# A helical minibinder against a Spo0A C-terminal domain

The binder covers a largely helical surface of the target, where aromatic and aliphatic side chains form a patch bordered by charged residues. The target is a sporulation initiation factor Spo0A C-terminal domain-containing protein from Lachnospiraceae.

Target sequence: MVNTKIIADLPMELGIKRTYKGYFFLIAALELAITDQKNLLYMSKSIFPVIASRYDTTYSCIERNIRTAINAYWNSPDHREKLLAMSPYPLQKAPSVTAFIDILYWHLKNQEGGSLY

Starting sequence of the 79-residue minibinder: MSEEELMSEIFQEALVRLYKKFEAAEEPLTEEETMEHIEEIYREMVAEGYSEELTREAADIIKLIMRKGYEAERAAEAQ

Predicted structure:
């Protein structure tokens, strides 16, 4: 099972700054996805409404703040390599919010299972 | 409910409370103020009936992450 510390560390290790509201929302989304994998299938209908309720905010606010954090990360020099290495496909532009969360989720799940090598 | 599910719920609640402290602040919180808020959140949650052991663990994880964030900010300013 993926450790809570590892989940919380990943956005910081990529270079997502804690000063962005999207940082908190990303951690919350990853925790919900790891807790119940069904949440990943319906991210916009399960994960974001739960976060919106917990944070007394809206789906739109969550999506916008995560997007802002992703764009800031993507436009920072020297940070893209880690995300590109995680992604199963080439990334030519900043991924969508759902794609970004999906990439990080499967990276965390693969780390839990360990390297086959 | 499993201990892992309970830990996740406690961690998420502590994180929400910390987020609200940041949102309510008129000026950016200092590292010291942030650590004080995390301890306050710990005490509040335990007083509300959350597991003392799990809430301590959650608070310590959040403190560690926030310290990493402040350290990164100081390193960037020194450049």
């Amino acid at each position: 099972m993926v450790n809570t510390k590892i989940i919380a560390d990943l956005p910081m290790e990529l270079g997502i700054k804690r000063t962005y509201k999207g940082y908190f929302f990303l951690i919350a989304a990853l925790e919900l996805a790891i807790t119940d994998q069904k949440n990943l299938l319906y991210m916009s209908k399960s994960i974001f409404p739960v976060i919106a309720s917990r944070y007394d905010t809206t789906y739109s606010c969550i999506e916008r703040n995560i997007r802002t954090a992703i764009n800031a990360y993507w436009n920072s020099p020297d940070h893209r390599e880690k995300l590109l290495a995680m992604s199963p496909y080439p990334l030519q532009k900043a991924p969508s919010v759902t794609a970004f969360i999906d990439i990080l989720y499967w990276h965390l799940k693969n780390q839990e299972g360990g390297s086959l090598y | 409910m499993s201990e892992e599910e309970l830990m996740s719920e406690i961690f998420q609640e502590a994180l929400v409370r910390l987020y609200k402290k940041f949102e309510a602040a008129e000026e950016p919180l200092t590292e010291e103020e942030t650590m004080e808020h995390i301890e306050e959140i710990y005490r509040e949650m335990v007083a509300e009936g959350y597991s003392e052991e799990l809430t301590r663990e959650a608070a310590d994880i959040i403190k560690l992450i926030m310290r990493k964030g402040y350290e990164a900010e100081r390193a960037a300013e020194a450049q």

Binder helix 1 lies across target F24, F25, I27, A28 and Y55, with polar contacts to target K21, E31 and D56. Helix 3 meets target K5, A8, D9 and the loop residue R18. All structures and binding effects described here are computed, not measured in a laboratory. Mutations always refer to the binder, and each variant is built on and compared with the working design, the best design up to that point.

## The polar border and the flanks of the hydrophobic patch

With L64E/Y70F introduced, predicted affinity holds steady. Binder L64 in helix 3 rests against target K5, whereas glutamate only grazes it despite the complementary charge. Phenylalanine at position 70 keeps the tyrosine's packing against target R18, suggesting that the hydroxyl is dispensable. The starting sequence remains the working design.

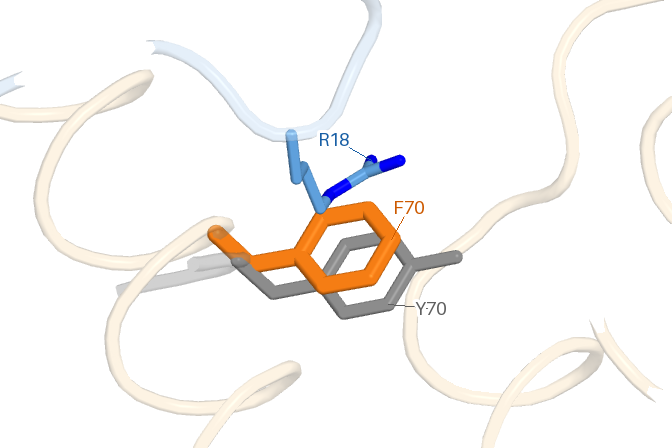
Y70F beside target R18, with the old side chain in gray, the new one in orange and target residues in blue. Only one of the repeated predictions is pictured each time, with dashes for its possible hydrogen bonds; the discussion ignores those that don't recur across predictions.

S8T is predicted to be favorable for binding. The serine in helix 1 hydrogen-bonds to target E31, while threonine packs against that residue instead. Its extra methyl group may give a closer fit in this setting. S8T enters the working design.

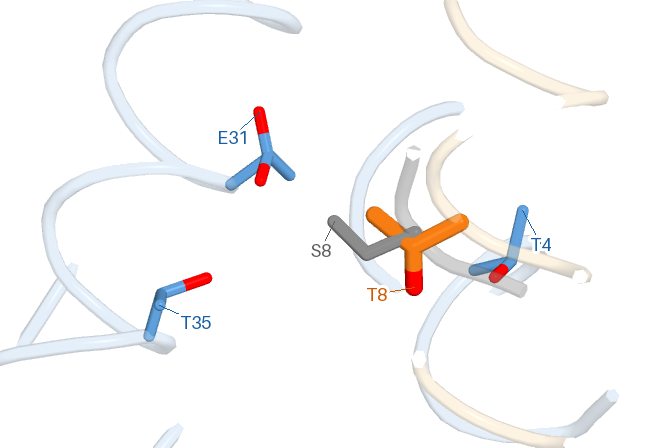
S8T with target T4, E31 and T35.

The E3L/Y70D variant is expected to bind more weakly than the working design. Position 3 in helix 1 makes no lasting target contact with either side chain. Binder Y70, which now both packs against and hydrogen-bonds to target R18, gives way to an aspartate that forms a salt bridge there, while binder E73 loses its own bridge. One ion pair thus appears to replace another at the cost of the ring, although an effect of E3L cannot be excluded.

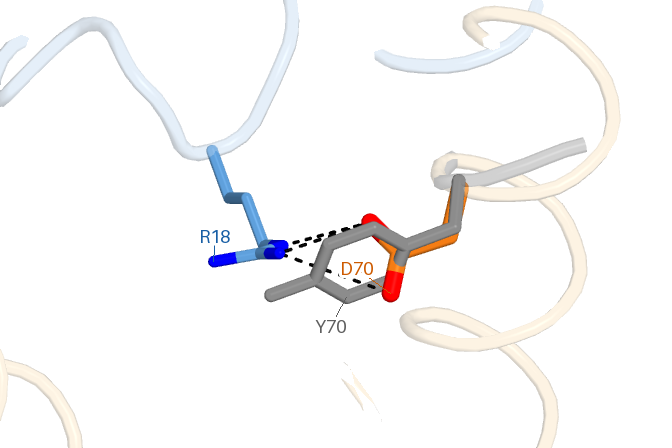
Y70D with target R18.

For F22T/Y70R, the prediction is a large setback. Binder F22 in helix 1 lies against target F24, and binder Y70 against target R18; neither replacement holds a target contact. The binder also loses the E73 bridge to target R18 and L15 packing on target I27. Lost aromatic surface and repulsion between arginines are both plausible causes.

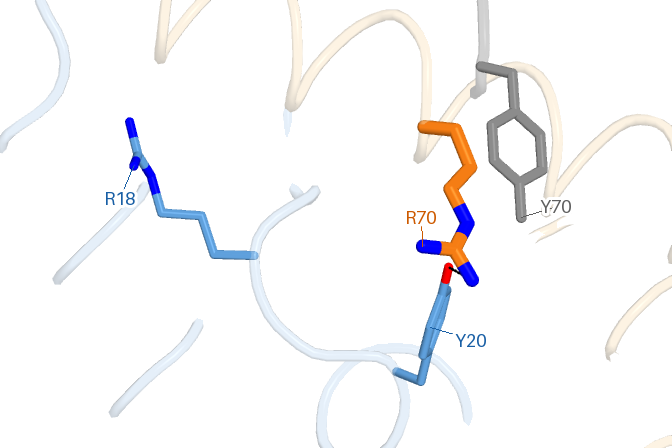
Y70R with target R18 and Y20.

In the Q12W variant, modelled recognition of the target is much poorer. The glutamine in helix 1 packs against target E31, while tryptophan spreads over target T4, I27, A28 and E31. The wider contact does not explain the loss, but a bulky ring may suit this partly polar site badly.

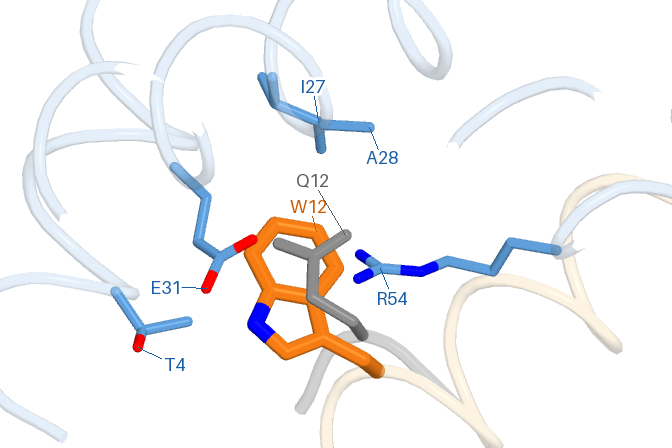
Q12W with target T4, I27, A28, E31 and R54.

With F11T/L64Y introduced, computed affinity is essentially unchanged. Threonine at position 11 in helix 1 keeps the phenylalanine's contact with target T4 but not A8, and binder L15 loses target F24 and I27. In helix 3, tyrosine packs on target K5, which the leucine now only brushes, and neighboring residues gain target M12, Y23 and F24. Gains on one helix may offset losses on the other. Neither mutation is kept.

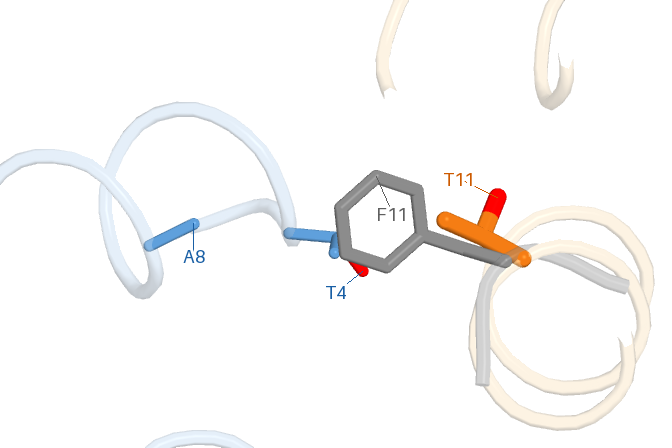
F11T with target T4 and A8.

## Helix 3 and the target's R18 loop

E57M is predicted to be neutral for binding. Neither side chain engages the target steadily, consistent with a position outside the interface. A contact appears between binder E4 and target M1 without evident benefit, and the mutation is set aside.

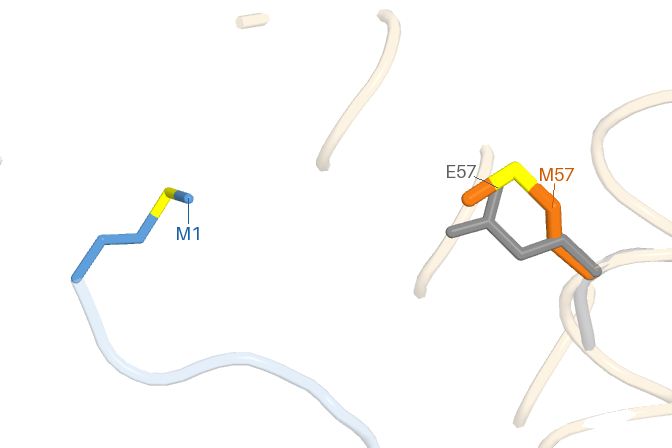
E57M with target M1.

The Y70G variant is expected to show weaker binding than the working design. Glycine gives up the tyrosine's hydrogen bond and nearly all of its packing with target R18. This single mutation supports a role for the side chain, although glycine may also destabilize the helix.

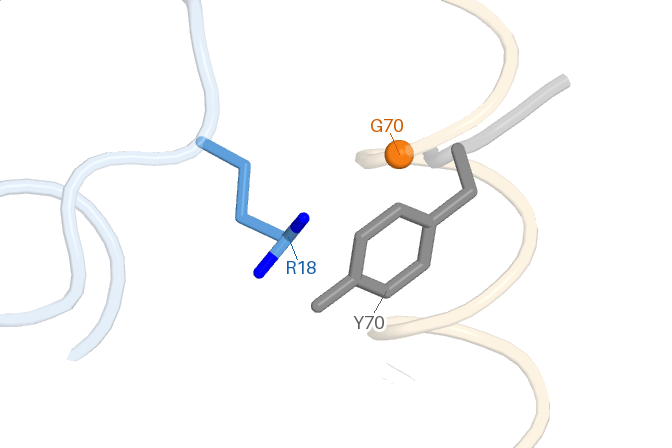
Y70G with target R18.

For E73D, the prediction is a neutral change. The shorter acid preserves the salt bridge to target R18, which gains a hydrogen bond from the backbone of binder G69 and loses the one from binder Y70. Either carboxylate seems adequate here. The working design still carries only S8T.

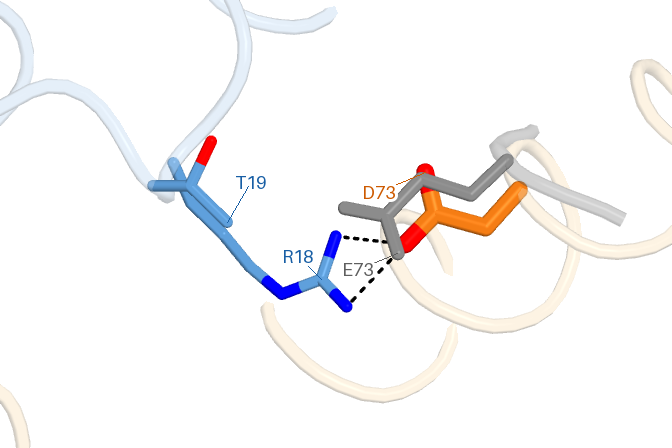
E73D with target R18 and T19.

## Helix 1 and the target surface from F24 to Y55

In the V16A/L64E variant, predicted recognition of the target is better. Alanine at position 16 keeps the valine's packing against target R54 and Y55, while position 64 loses its marginal contact with target K5. Binder T8 gains a hydrogen bond to target T35, and binder E9 a salt bridge to target R54. Binder F11 trades target A8 for I27, and binder Q12 leaves target E31.

These shifts suggest that a smaller residue lets helix 1 settle differently. L64E also appears in the neutral first variant, which points toward V16A, but neither mutation is tested alone. Both join the working design.

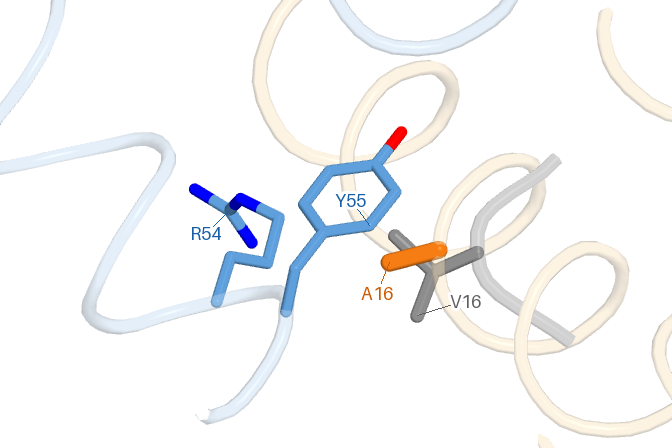
V16A with target R54 and Y55.

With A16W introduced, predicted affinity falls sharply. Where alanine touches target R54 and Y55, tryptophan extends over target K21, F24, F25 and Y55. Binder Q12 gains hydrogen bonds, but binder T8 loses target E31 and T35, and the bridge from binder E9 to target R54 breaks. The large ring probably displaces the helix.

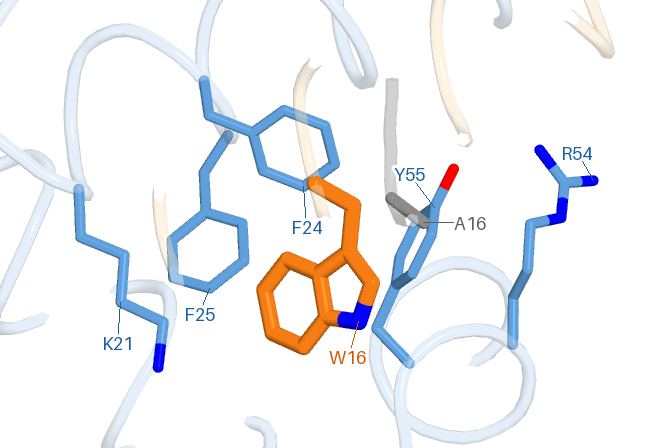
A16W with target K21, F24, F25, R54 and Y55.

Q12N is computed to be strongly unfavorable for binding. In the working design, glutamine hydrogen-bonds to the backbone of target A28 and packs against target A28, L32 and R54. Asparagine, one methylene shorter, touches only target E31 and R54, and contacts elsewhere with target T4, F24 and T35 are lost. Taken with Q12W, this suggests that the site needs both the reach and the slender polar tip of glutamine.

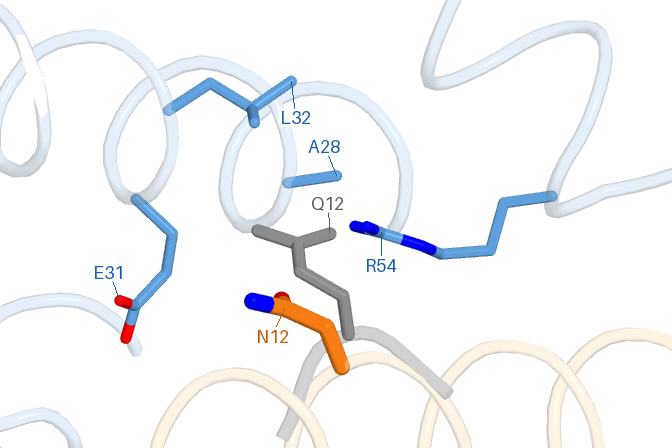
Q12N with target A28, E31, L32 and R54.

The F11I variant is expected to bind far more weakly than the working design. Phenylalanine spans target T4, I27 and E31, whereas isoleucine reaches only T4, and binder L15 also loses target I27. The ring appears important in this arrangement. The earlier tolerance of F11T may reflect compensation by L64Y or a differently seated helix.

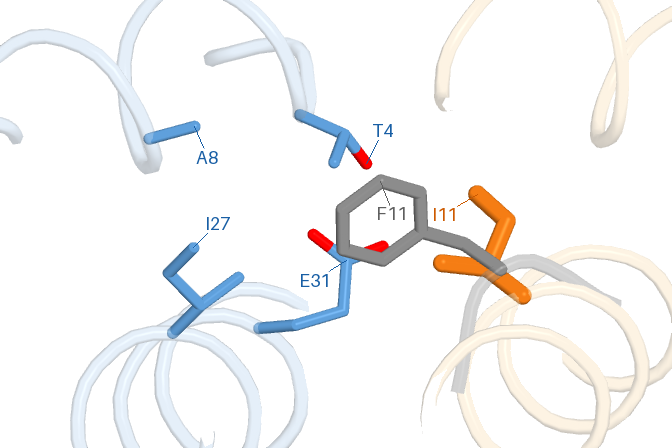
F11I with target T4, A8, I27 and E31.

For L15R, the prediction is a severe setback. Leucine sits against target F24 and I27, in the middle of the hydrophobic patch. The variant cannot be placed reliably on the target, so its contacts are unknown, but the cost of burying a charge is a likely explanation.

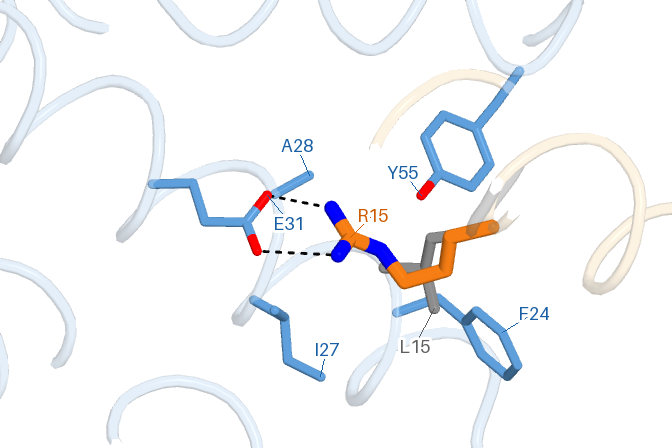
L15R with target F24, I27, A28, E31 and Y55.

In the Y19D/E73Q variant, modelled recognition is far poorer. Binder Y19 ordinarily nestles among target K21, F24, F25 and Y55, and binder E73 pairs with target R18. No dependable binding geometry emerges for the variant. Aspartate puts a small charged group in place of a ring and glutamine removes a charge, so either could contribute.

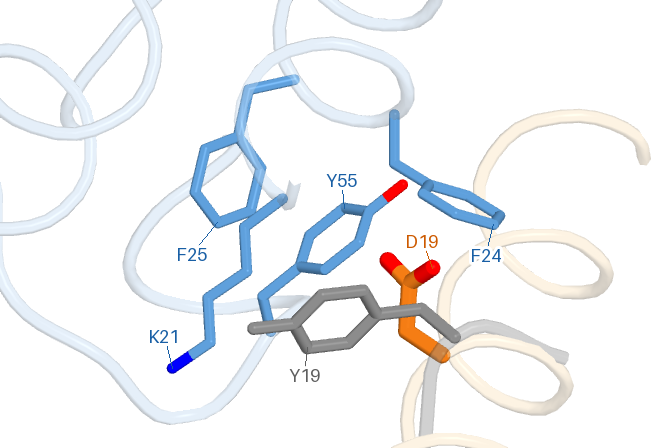
Y19D, with the variant superimposed on the earlier design's pose, beside target K21, F24, F25 and Y55.

With Y19D/Y70E introduced, computed affinity drops steeply. Acids replace both the tyrosine in the target's aromatic cluster and the one against target R18, and the complex is again too uncertain to assign new contacts. Y19D is common to both of these losses, which implicates it without isolating its effect.

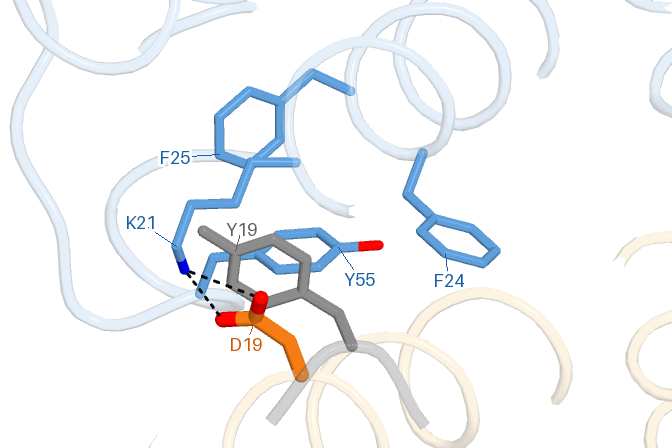
Y19D with target K21, F24, F25 and Y55.

T8S is predicted to be favorable for binding. Threonine packs against target E31 and hydrogen-bonds to target T35. Serine hydrogen-bonds to both and packs against T35, while binder Q12 gains a hydrogen bond to target E31. The mutation is kept and reverses S8T, suggesting that the preferred side chain depends on how helix 1 sits once V16A/L64E is present.

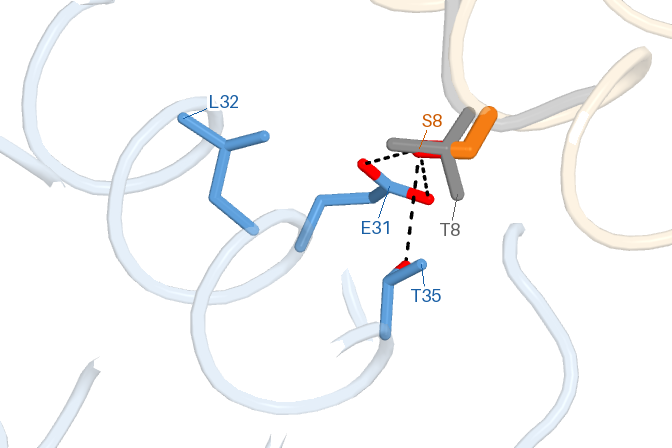
T8S with target E31, L32 and T35.

## The whole interface

The best design differs from the start only by V16A/L64E. It is predicted to bind far better, and its interface is modelled with confidence.

Final sequence: MSEEELMSEIFQEALARLYKKFEAAEEPLTEEETMEHIEEIYREMVAEGYSEELTREAADIIKEIMRKGYEAERAAEAQ

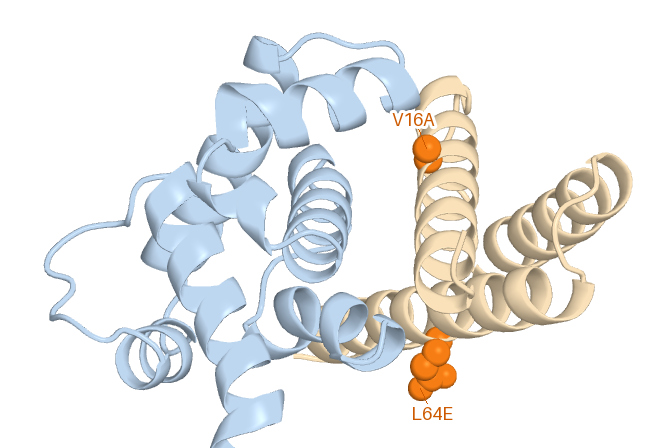
The final complex, with the target in pale blue, the binder in pale orange and the side chains that differ from the start as orange spheres.

The predictions favor a binder whose helix 1 presents F11, L15, Y19 and F22 as a hydrophobic face to the surface around target F24, I27 and Y55, although the evidence for Y19 and F22 comes from paired mutations. They also favor a small residue at position 16, glutamine at 12 to reach the backbone of target A28, and a small hydroxyl side chain at 8, preferably serine alongside V16A/L64E. On helix 3, an aromatic ring at 70 and an acid at 73 suit target R18, while positions 57 and 64 appear permissive. At the border, binder E9 and E13 pair with target R54, binder K20 with target D56, binder E23 with target K21, and binder K68 with target D9.

The predictions disfavor tryptophan at 12 or 16, a shortened amide at 12, charges facing the hydrophobic patch, and uncompensated loss of the interface's aromatic rings.